The target is protein LST7 from Saccharomyces cerevisiae: MSSTVISLAHFCDKHGPRIISVTQSAEKGTLGEELLVPDYPTESYCESCLLQFPEESTRSMRCFIEDVPFITTQYSSIRYQLLNSIIKRAFSEETMIYDNMPFIFFDDLRGLNLVIGFKLYDENARGNERRYCFILTVDSRSHDDSMKMLSEHWNFIIGGFDKMIAYIKNIHKSEFLGKNKTVENNLETLNNNAFIGSYLRANKSKFGRNLVSLTDDKFLFVRIHKWNSFLLHTVMNENKLP

The starting binder is an antibody Fv: VH: QITLKESGPTLVKPTQTLTLTCTFSGFSLLTSGVSVSWIRQPPGKALEWLASIYWDDSKYYNPSLKSRLTVTKDTSKNQVVLTMTNMDPVDTATYYCARLEDYTYFDSWGQGTLVTVSS VL: DIQMTQSPSSLSTSVGDRVTITCRASQGISSYLAWYQQKPGKAPKLLIYEASSLESGVASRFSGSGSGTDFTFTISSLQPEDVATYFCQQFYSYPRTFGQGTKLEIK

Structure prediction before any mutation:
């Protein structure tokens, strides 16, 4: 049994490494309903860990490409138990510098993993930044089959993740610059009058923000779902790209 | 090609219940963020959104009319049904069904059906 | 509920003229606004989405701009077939709400 999934993960200030969403396919010609989940209890999830769709009614999204259903859903430690070791390893790698530089590693249970990390500024976060990554996991019966698939699609996968990361960084930068015009005016006043007090209070940032808040793009996870579904479809339909 | 068509009575008496059916083709309600929605337009007046139903059976209603509205779907028949109770002459309008994609705006509309409420 | 207020309510001008219609939201809606054209006896037709993006198949003389609360719809050179009522609509939140419309006529 082999499967290929794309995960979006982050390092949560409260929870450590956490997956936000998982995108995967179901069998061609089916509806993939076994991959859809009922509403998850969200009381144990912090804001930065939540998958957020515009209408907040579900934690799953489904689309179809050539009769293959693709589903993105909120992470669940029960359902995606084996991905926990993947994300813990991804965020513990000393060579991950969050500059869009890819790296790979093999996990005995989940197979080959391609990781690209990135960072976003967040004044509410520890150290004023949040760490994210996209992970392609190729679960195959053989390491050689996984490496062959990855080598055949390397440039496509990396380019695809880079484009989505660039999109996220660009709209985050636009939101950040708009916000900072107002904050810069207030900070100049504060810096003139209360430098020491400002320093002592800066470390009291209280709660994380999700990507929708950081980018002011309420449709962001819809875009991520559709893009990741496209990437998976292309990779799984092995001979469409050189 | 996406099409939507409204069907149902064109004349309804006050206090009666209106039932309208939207039959559509060229898309399905199995895709996330896709909705079939009902909008009405009284003669010479603004459009008023009534209800939306989504792929996962999530339903949204105009709060001012919520107690009178019910929307249901039959995805195997590509149909969405609006029921509006206790009709009044002020409810005389052209009723449209329309497709919404990705939780956004209405990109395809039916031709509409004029429903007159009078004795 | 987010109120959408259009201005003007009607407009009469000549073929070839530039037409400007404004729409104001009662609160910030980012860029989540659409513009529709409705000819008499017909259903609305989507022209502009996300404030400024032109729908496929729509003539390039139509354009939109704005964000936050203030939005503008422009016809760069009015044509006879542009006689219609134009509506803005926010898709920021439910309930979806529409402007009251601007009736455009040719002198």
């Amino acid at each position: 049994m082999s499967s290929t999934v794309i995960s979006l993960a982050h390092f949560c200030d409260k929870h450590g490494p956490r997956i936000i969403s998982v995108t995967q396919s179901a069998e061609k010609g089916t509806l993939g309903e076994e991959l859809l989940v009922p509403d998850y209890p969200t009381e144990s999830y912090c804001e930065s860990c939540l998958l957020q769709f515009p209408e907040e009614s579900t934690r799953s999204m489904r689309c179809f490409i050539e009769d293959v259903p693709f589903i993105t859903t909120q992470y669940s430690s029960i359902r995606y138990q084996l991905l926990n070791s993947i994300i813990k390893r991804a965020f513990s790698e000393e060579t991950m510098i969050y500059d869009n530089m890819p790296f790979i590693f093999f996990d005995d249970l989940r197979g080959l993993n391609l990781v690209i990390g990135f960072k976003l500024y967040d004044e509410n976060a520890r150290g004023n930044e949040r760490r994210y990554c996209f992970i392609l996991t190729v679960d195959s019966r053989s390491h050689d089959d996984s490496m062959k698939m990855l080598s055949e699609h390397w440039n496509f996968i990396i380019g695809g993740f880079d484009k989505m990361i660039a999109y996220i960084k660009n709209i985050h930068k636009s939101e950040f610059l708009g916000k900072n015009k107002t904050v810069e005016n207030n900070l100049e006043t504060l810096n003139n009058n209360a430098f020491i007090g400002s320093y002592l209070r800066a470390n009291k940032s209280k709660f994380g923000r999700n990507l929708v808040s950081l980018t002011d793009d309420k449709f962001l996870f819809v875009r991520i779902h559709k893009w990741n579904s496209f990437l998976l479809h292309t990779v799984m339909n092995e001979n469409k790209l050189p | 090609q996406i099409t939507l068509k409204e069907s149902g009575p064109t004349l309804v008496k006050p206090t009666q219940t209106l039932t309208l059916t939207c039959t559509f083709s060229g898309f399905s309600l199995l895709t996330s963020g896709v909705s079939v929605s009902w909008i009405r337009q009284p003669p010479g007046k603004a459009l008023e959104w009534l209800a939306s139903i989504y792929w996962d059976d999530s339903k949204y209603y105009n709060p001012s009319l919520k107690s009178r509205l019910t929307v249901t779907k039959d995805t195997s028949k590509n149909q969405v049904v609006l029921t509006m109770t206790n009709m009044d002459p002020v409810d005389t309008a052209t009723y449209y069904c329309a497709r919404l994609e990705d939780y956004t705006y209405f990109d395809s509309w039916g031709q509409g059906t004029l429903v007159t409420v009078s004795s | 509920d987010i109120q959408m207020t259009q201005s003007p309510s009607s407009l009469s001008t000549s073929v070839g003229d530039r037409v400007t219609i404004t729409c104001r939201a009662s609160q910030g809606i980012s860029s989540y606004l659409a513009w529709y054209q409705q000819k008499p006896g017909k259903a609305p037709k989507l022209l502009i989405y996300e404030a400024s993006s032109l729908e496929s198949g729509v003539a390039s003389r139509f354009s939109g701009s704005g964000s936050g609360t203030d939005f503008t719809f422009t016809i760069s050179s009015l044509q006879p077939e542009d006689v219609a009522t134009y509506f803005c609509q926010q898709f920021y939140s439910y309930p979806r709400t529409f402007g009251q419309g601007t009736k455009l006529e040719i002198k």

Residues are numbered sequentially along each chain, not by an antibody scheme. Every structure and every effect on binding here is computed rather than measured.

On one side of the site, heavy-chain residues 30 to 32 lie along the target's strand from Met61 to Phe64. Nearby, a target loop presents Glu55 to tyrosines from both chains. On the other side, CDR-H3 and the light chain meet the target's Lys218 and Phe219, along with a helix bearing Val222, Arg223 and Lys226. We compare each mutant with the baseline, the best design so far.

What is the consequence of heavy-chain L30S and T31Y? Greatly reduced predicted binding. In the baseline, these CDR-H1 residues rest against the target's Phe64 and Cys63. Serine offers less nonpolar surface and tyrosine may crowd the strand, but the mutant cannot be placed reliably on the target, so both explanations are guesses.

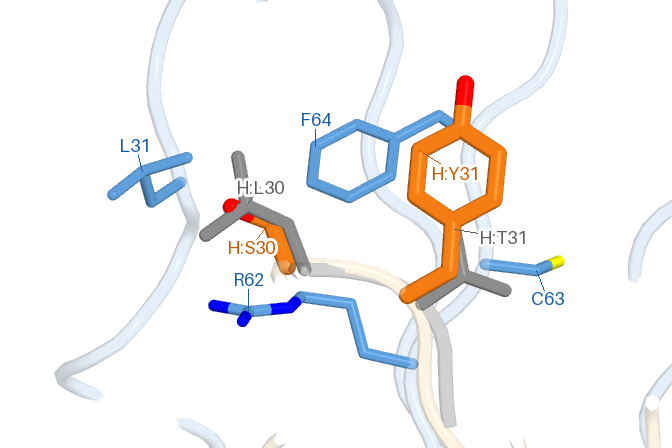
Heavy-chain L30S and T31Y by the target's Arg62, Cys63 and Phe64, with old side chains gray, new ones orange and target residues blue. In every panel, a dashed line is a polar contact in that particular model; the description keeps to bonds found in a majority of the models.

Does the antibody bind better with heavy-chain L30T, D57R and Y61N? No, it is predicted to bind worse. Like leucine, Thr30 touches the target's Phe64 and hydrogen-bonds through its backbone to Arg62, and it also reaches target Leu31. Neither CDR-H2 position has a steady contact before or after, so the contacts leave the loss unexplained.

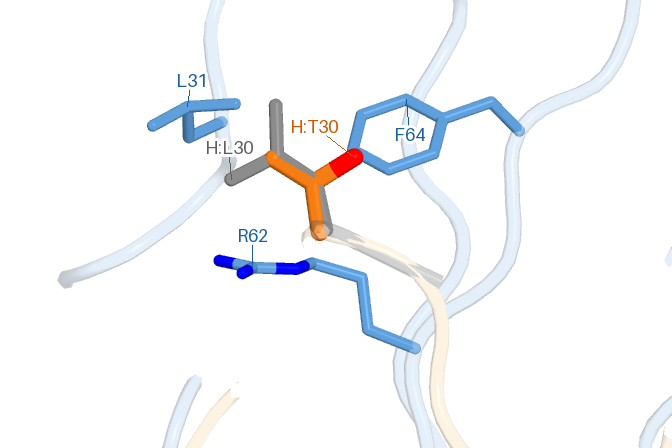
Heavy-chain L30T by the target's Leu31, Arg62 and Phe64.

Up, down or flat: binding after heavy-chain D57R and light-chain S30N? Flat, by prediction. Heavy-chain Arg57 stays off the target, while Asn30 in CDR-L1 makes hydrogen bonds that serine did not, to the backbone and side chain of target Asp216. Elsewhere, heavy-chain Trp55 leaves target Arg62, and heavy-chain Asp56 nears the like-charged target Glu56, which may offset any gain.

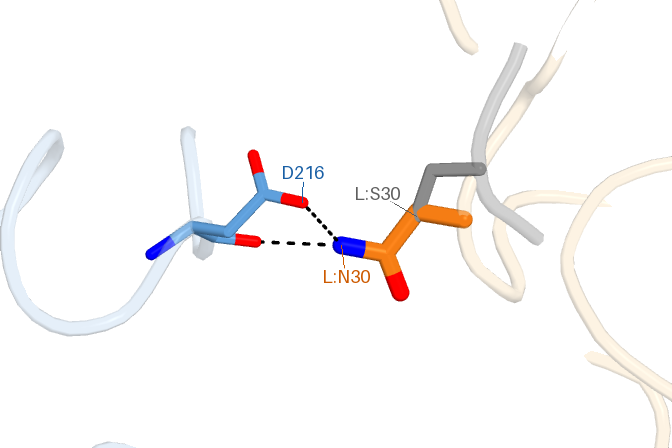
Light-chain S30N by the target's Asp216.

Do heavy-chain S52L, D57R and S108Y do anything to binding at all? Yes, they are predicted to weaken it. None of these positions, in CDR-H2 and CDR-H3, holds the target before or after. Light-chain Tyr94 loses target Glu55 while other contacts form, so the effect is probably indirect.

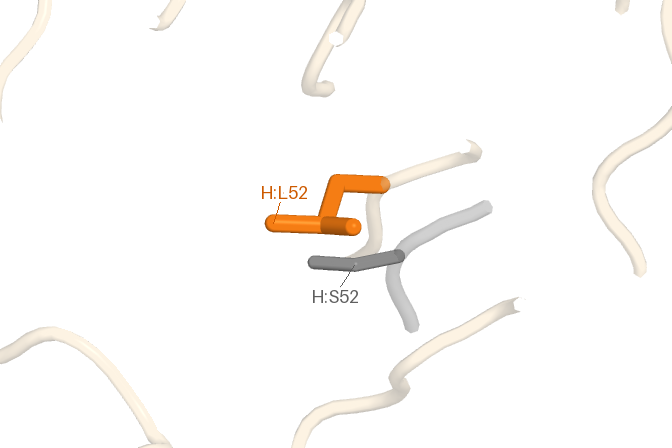
Heavy-chain S52L, with no target residue near enough to draw.

Should we consider heavy-chain S58K with S108Y a downgrade? No, a predicted upgrade, and this mutant becomes the baseline. Lys58 in CDR-H2 only grazes target Ser57, as serine did, and position 108 remains out of contact. A positive charge may suit the target loop carrying Glu55 and Glu56, but we cannot separate the two edits.

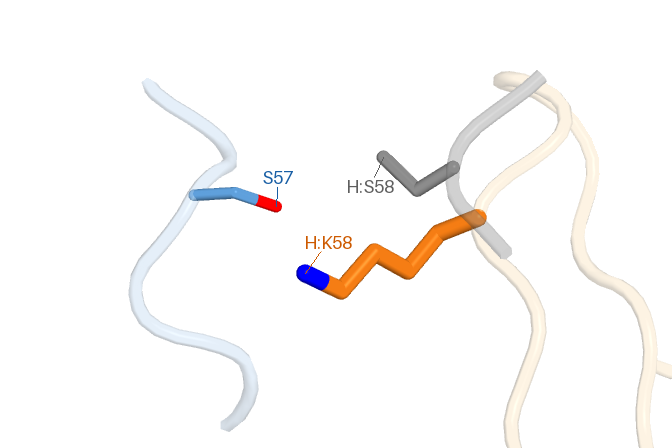
Heavy-chain S58K by the target's Ser57.

How would you sum up light-chain S30N with E55Q? Essentially unaltered predicted binding. Where serine brushed target Asp216, asparagine hydrogen-bonds to it. Position 55 in CDR-L2 has no lasting contact in either form, and heavy-chain Tyr60 stops resting against the target's Glu55. Added hydrogen bonds need not improve a design.

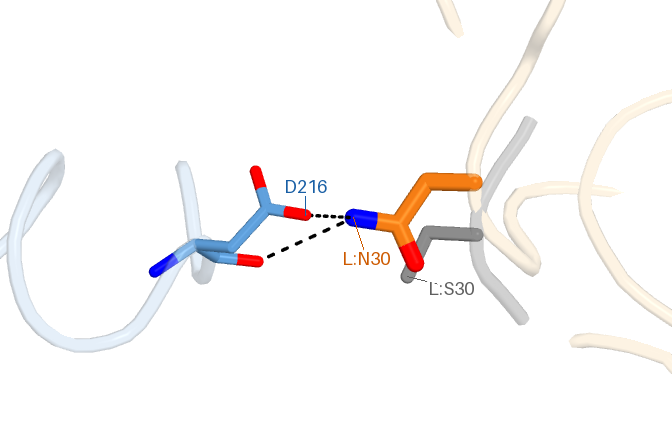
Light-chain S30N beside target Asp216.

Is binding better with heavy-chain L30R, E101Q and T104Q? No, it is modelled as about the same. Arg30 preserves leucine's contacts with the target's Arg62 and Phe64. In CDR-H3, Gln101 skims target Lys226 and Gln104 lies against target Phe219, so each new residue does roughly its predecessor's job.

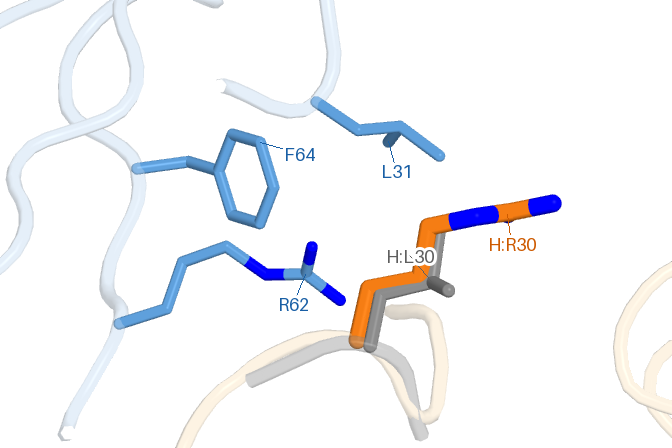
Heavy-chain L30R by the target's Leu31, Arg62 and Phe64.

Does binding go up, go down or stay flat after heavy-chain D57R and K58S? Far down, in the prediction. Restoring serine removes the faint touch on target Ser57, and Arg57 again finds no partner. Since D57R was tolerated in an earlier mutant, we may suspect the loss of Lys58. Yet D57R also appears in other losing mutants, and so faint a contact hardly explains so large a drop.

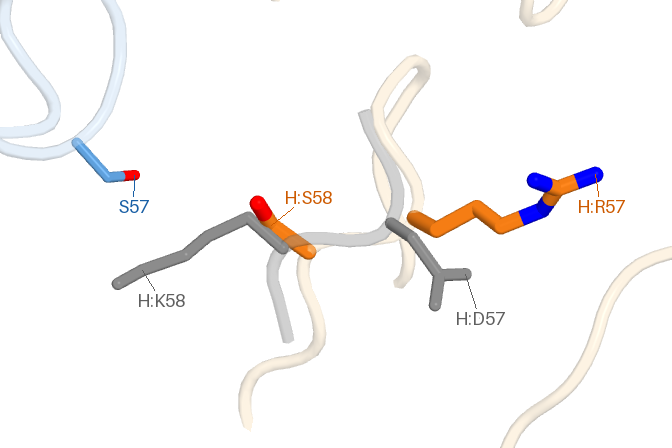
Heavy-chain K58S and D57R with the target's Ser57.

Do heavy-chain L30R and D56E with light-chain S30N change binding at all? Not really, the predicted effect is neutral. Heavy-chain Arg30 keeps the strand contacts, and light-chain Asn30 again bonds to target Asp216. In CDR-H2, the longer glutamate gives up aspartate's marginal contact with target Thr58.

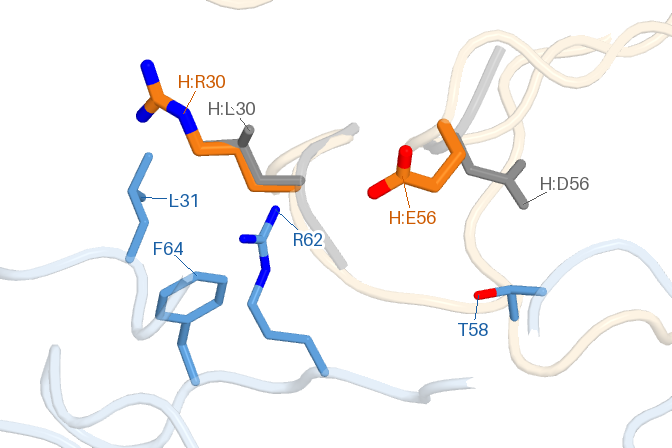
Heavy-chain L30R and D56E with the target's Leu31, Thr58, Arg62 and Phe64.

Is heavy-chain L30R alone a step down from the baseline? No, it is predicted to be a lateral move. The backbone bond to target Arg62 persists, and arginine lies against the target's Phe64 and now Leu31. Its long hydrocarbon stem plausibly stands in for leucine.

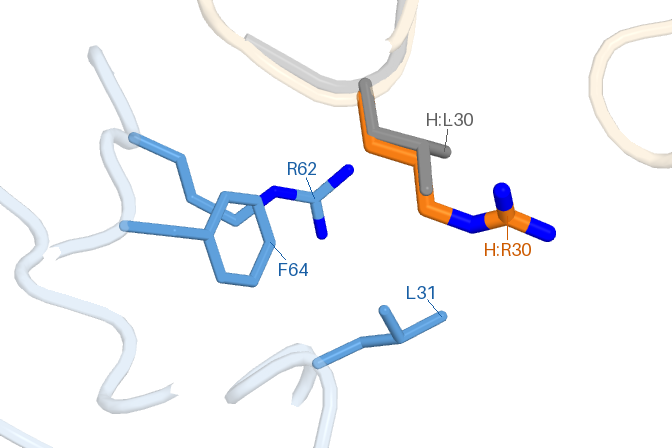
Heavy-chain L30R near target Leu31, Arg62 and Phe64.

What follows from heavy-chain L30R and Y60R with light-chain Y94W? Slightly enhanced predicted binding, and all three edits enter the baseline. Heavy-chain Arg30 keeps its strand contacts and adds a salt bridge to target Asp67. Heavy-chain Tyr60 touched and hydrogen-bonded to target Glu55, and arginine now forms a salt bridge there. Trp94 in CDR-L3, like the tyrosine before it, only grazes that glutamate. Charge pairing is a reasonable explanation, though no single edit can take the credit.

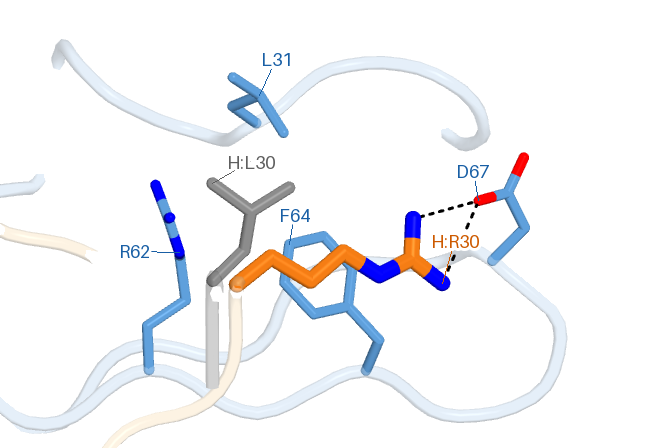
Heavy-chain L30R with the target's Leu31, Arg62, Phe64 and Asp67.

Does the antibody bind better with heavy-chain W55D? No, about the same, as computed. Tryptophan in CDR-H2 leaned on target Arg62, whereas aspartate makes no stable contact. Heavy-chain Arg30 also loses its bridge to target Asp67, while heavy-chain Tyr103 gains a hydrogen bond to target Thr58. Either the lost contacts matter little or the rearrangement compensates.

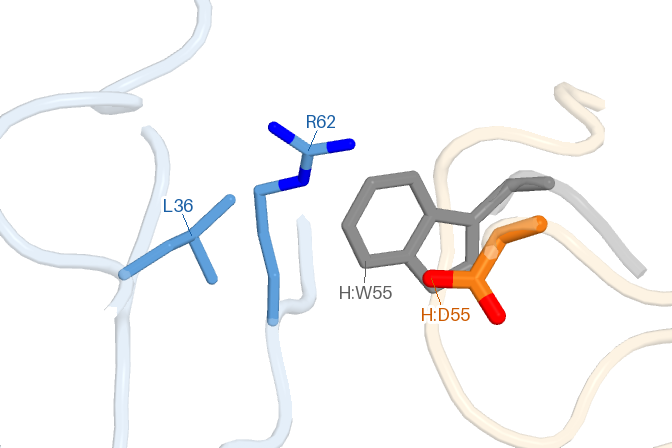
Heavy-chain W55D by the target's Leu36 and Arg62.

Up, down or flat after heavy-chain D56E and light-chain S30N? Predicted binding goes down. Light-chain Asn30 gains its familiar bonds to target Asp216, and heavy-chain position 56 is out of contact either way. However, heavy-chain Trp55 and Tyr103 come away from the target's Arg62 and Met61. That may be the cost, and it may depend on context, since both edits were tolerated earlier.

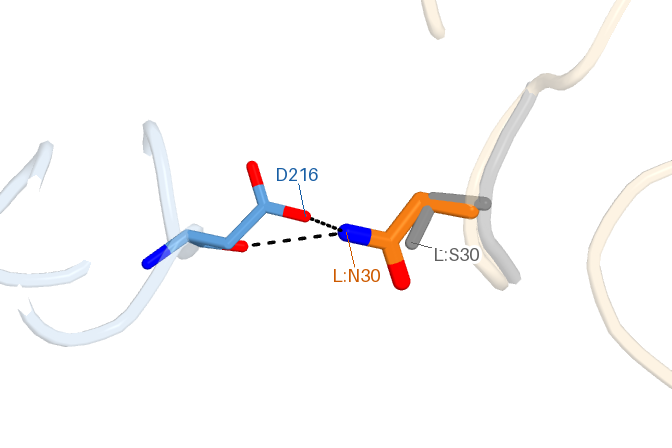
Light-chain S30N near target Asp216.

Do heavy-chain Y61N and light-chain S30N and E55Q do anything to binding? Yes, they are predicted to strengthen it, and all are kept. Light-chain Asn30 gains a hydrogen bond to the backbone of target Asp216, while the other two positions stay clear of the target. The light-chain pair was neutral before, which hints at an indirect role for Y61N. But that was on a different baseline, and Y61N has also appeared in a losing mutant.

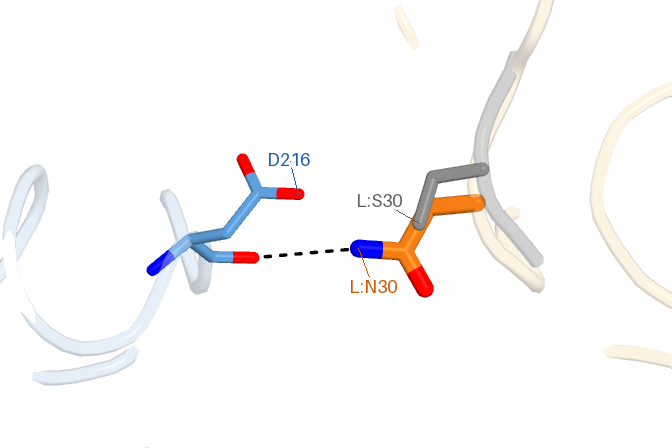
Light-chain S30N with the target's Asp216.

This mutant is the best overall, with a confidently modelled interface and far better predicted binding than the start. It carries heavy-chain L30R, S58K, Y60R, Y61N and S108Y, and light-chain S30N, E55Q and Y94W.

Its sequence is: VH: QITLKESGPTLVKPTQTLTLTCTFSGFSLRTSGVSVSWIRQPPGKALEWLASIYWDDKKRNNPSLKSRLTVTKDTSKNQVVLTMTNMDPVDTATYYCARLEDYTYFDYWGQGTLVTVSS VL: DIQMTQSPSSLSTSVGDRVTITCRASQGINSYLAWYQQKPGKAPKLLIYEASSLQSGVASRFSGSGSGTDFTFTISSLQPEDVATYFCQQFYSWPRTFGQGTKLEIK

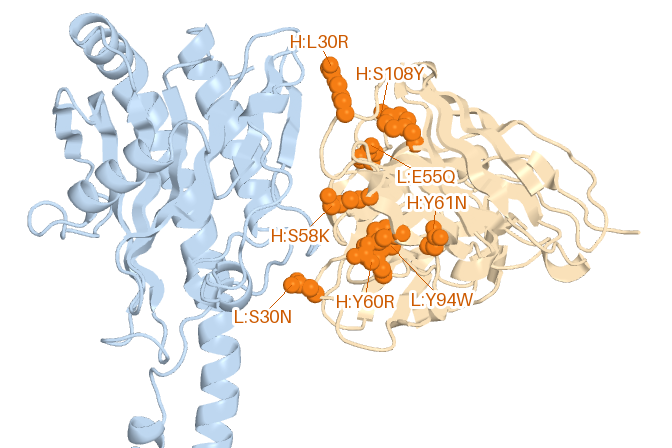
The final complex, with the target pale blue, the binder pale orange and side chains that differ from the start as orange spheres.

So what does LST7 want from a binder? Along its strand, the predictions favor backbone hydrogen bonds from heavy-chain positions 30 and 32 to target Arg62, with leucine or arginine at position 30 covering target Phe64. Near the target's acidic loop, they favor combinations that include positive side chains at heavy-chain positions 58 and 60.

Across the site, the favored designs surround target Phe219 with heavy-chain Thr104 and the aromatic light-chain Tyr32 and Phe91, and set heavy-chain Tyr103 against target Pro54 and Val222. Acidic heavy-chain Asp102 and light-chain Glu50 pair with target Lys226 and Arg223. Most of these residues are never edited, so their importance is inferred from contacts.

The predictions argue against pairing serine at heavy-chain position 30 with tyrosine at 31, and against moving the positive charge from heavy-chain position 58 to 57. They also caution against judging an edit by its new hydrogen bonds, since light-chain Asn30 reaches target Asp216 in better, unchanged and worse mutants alike.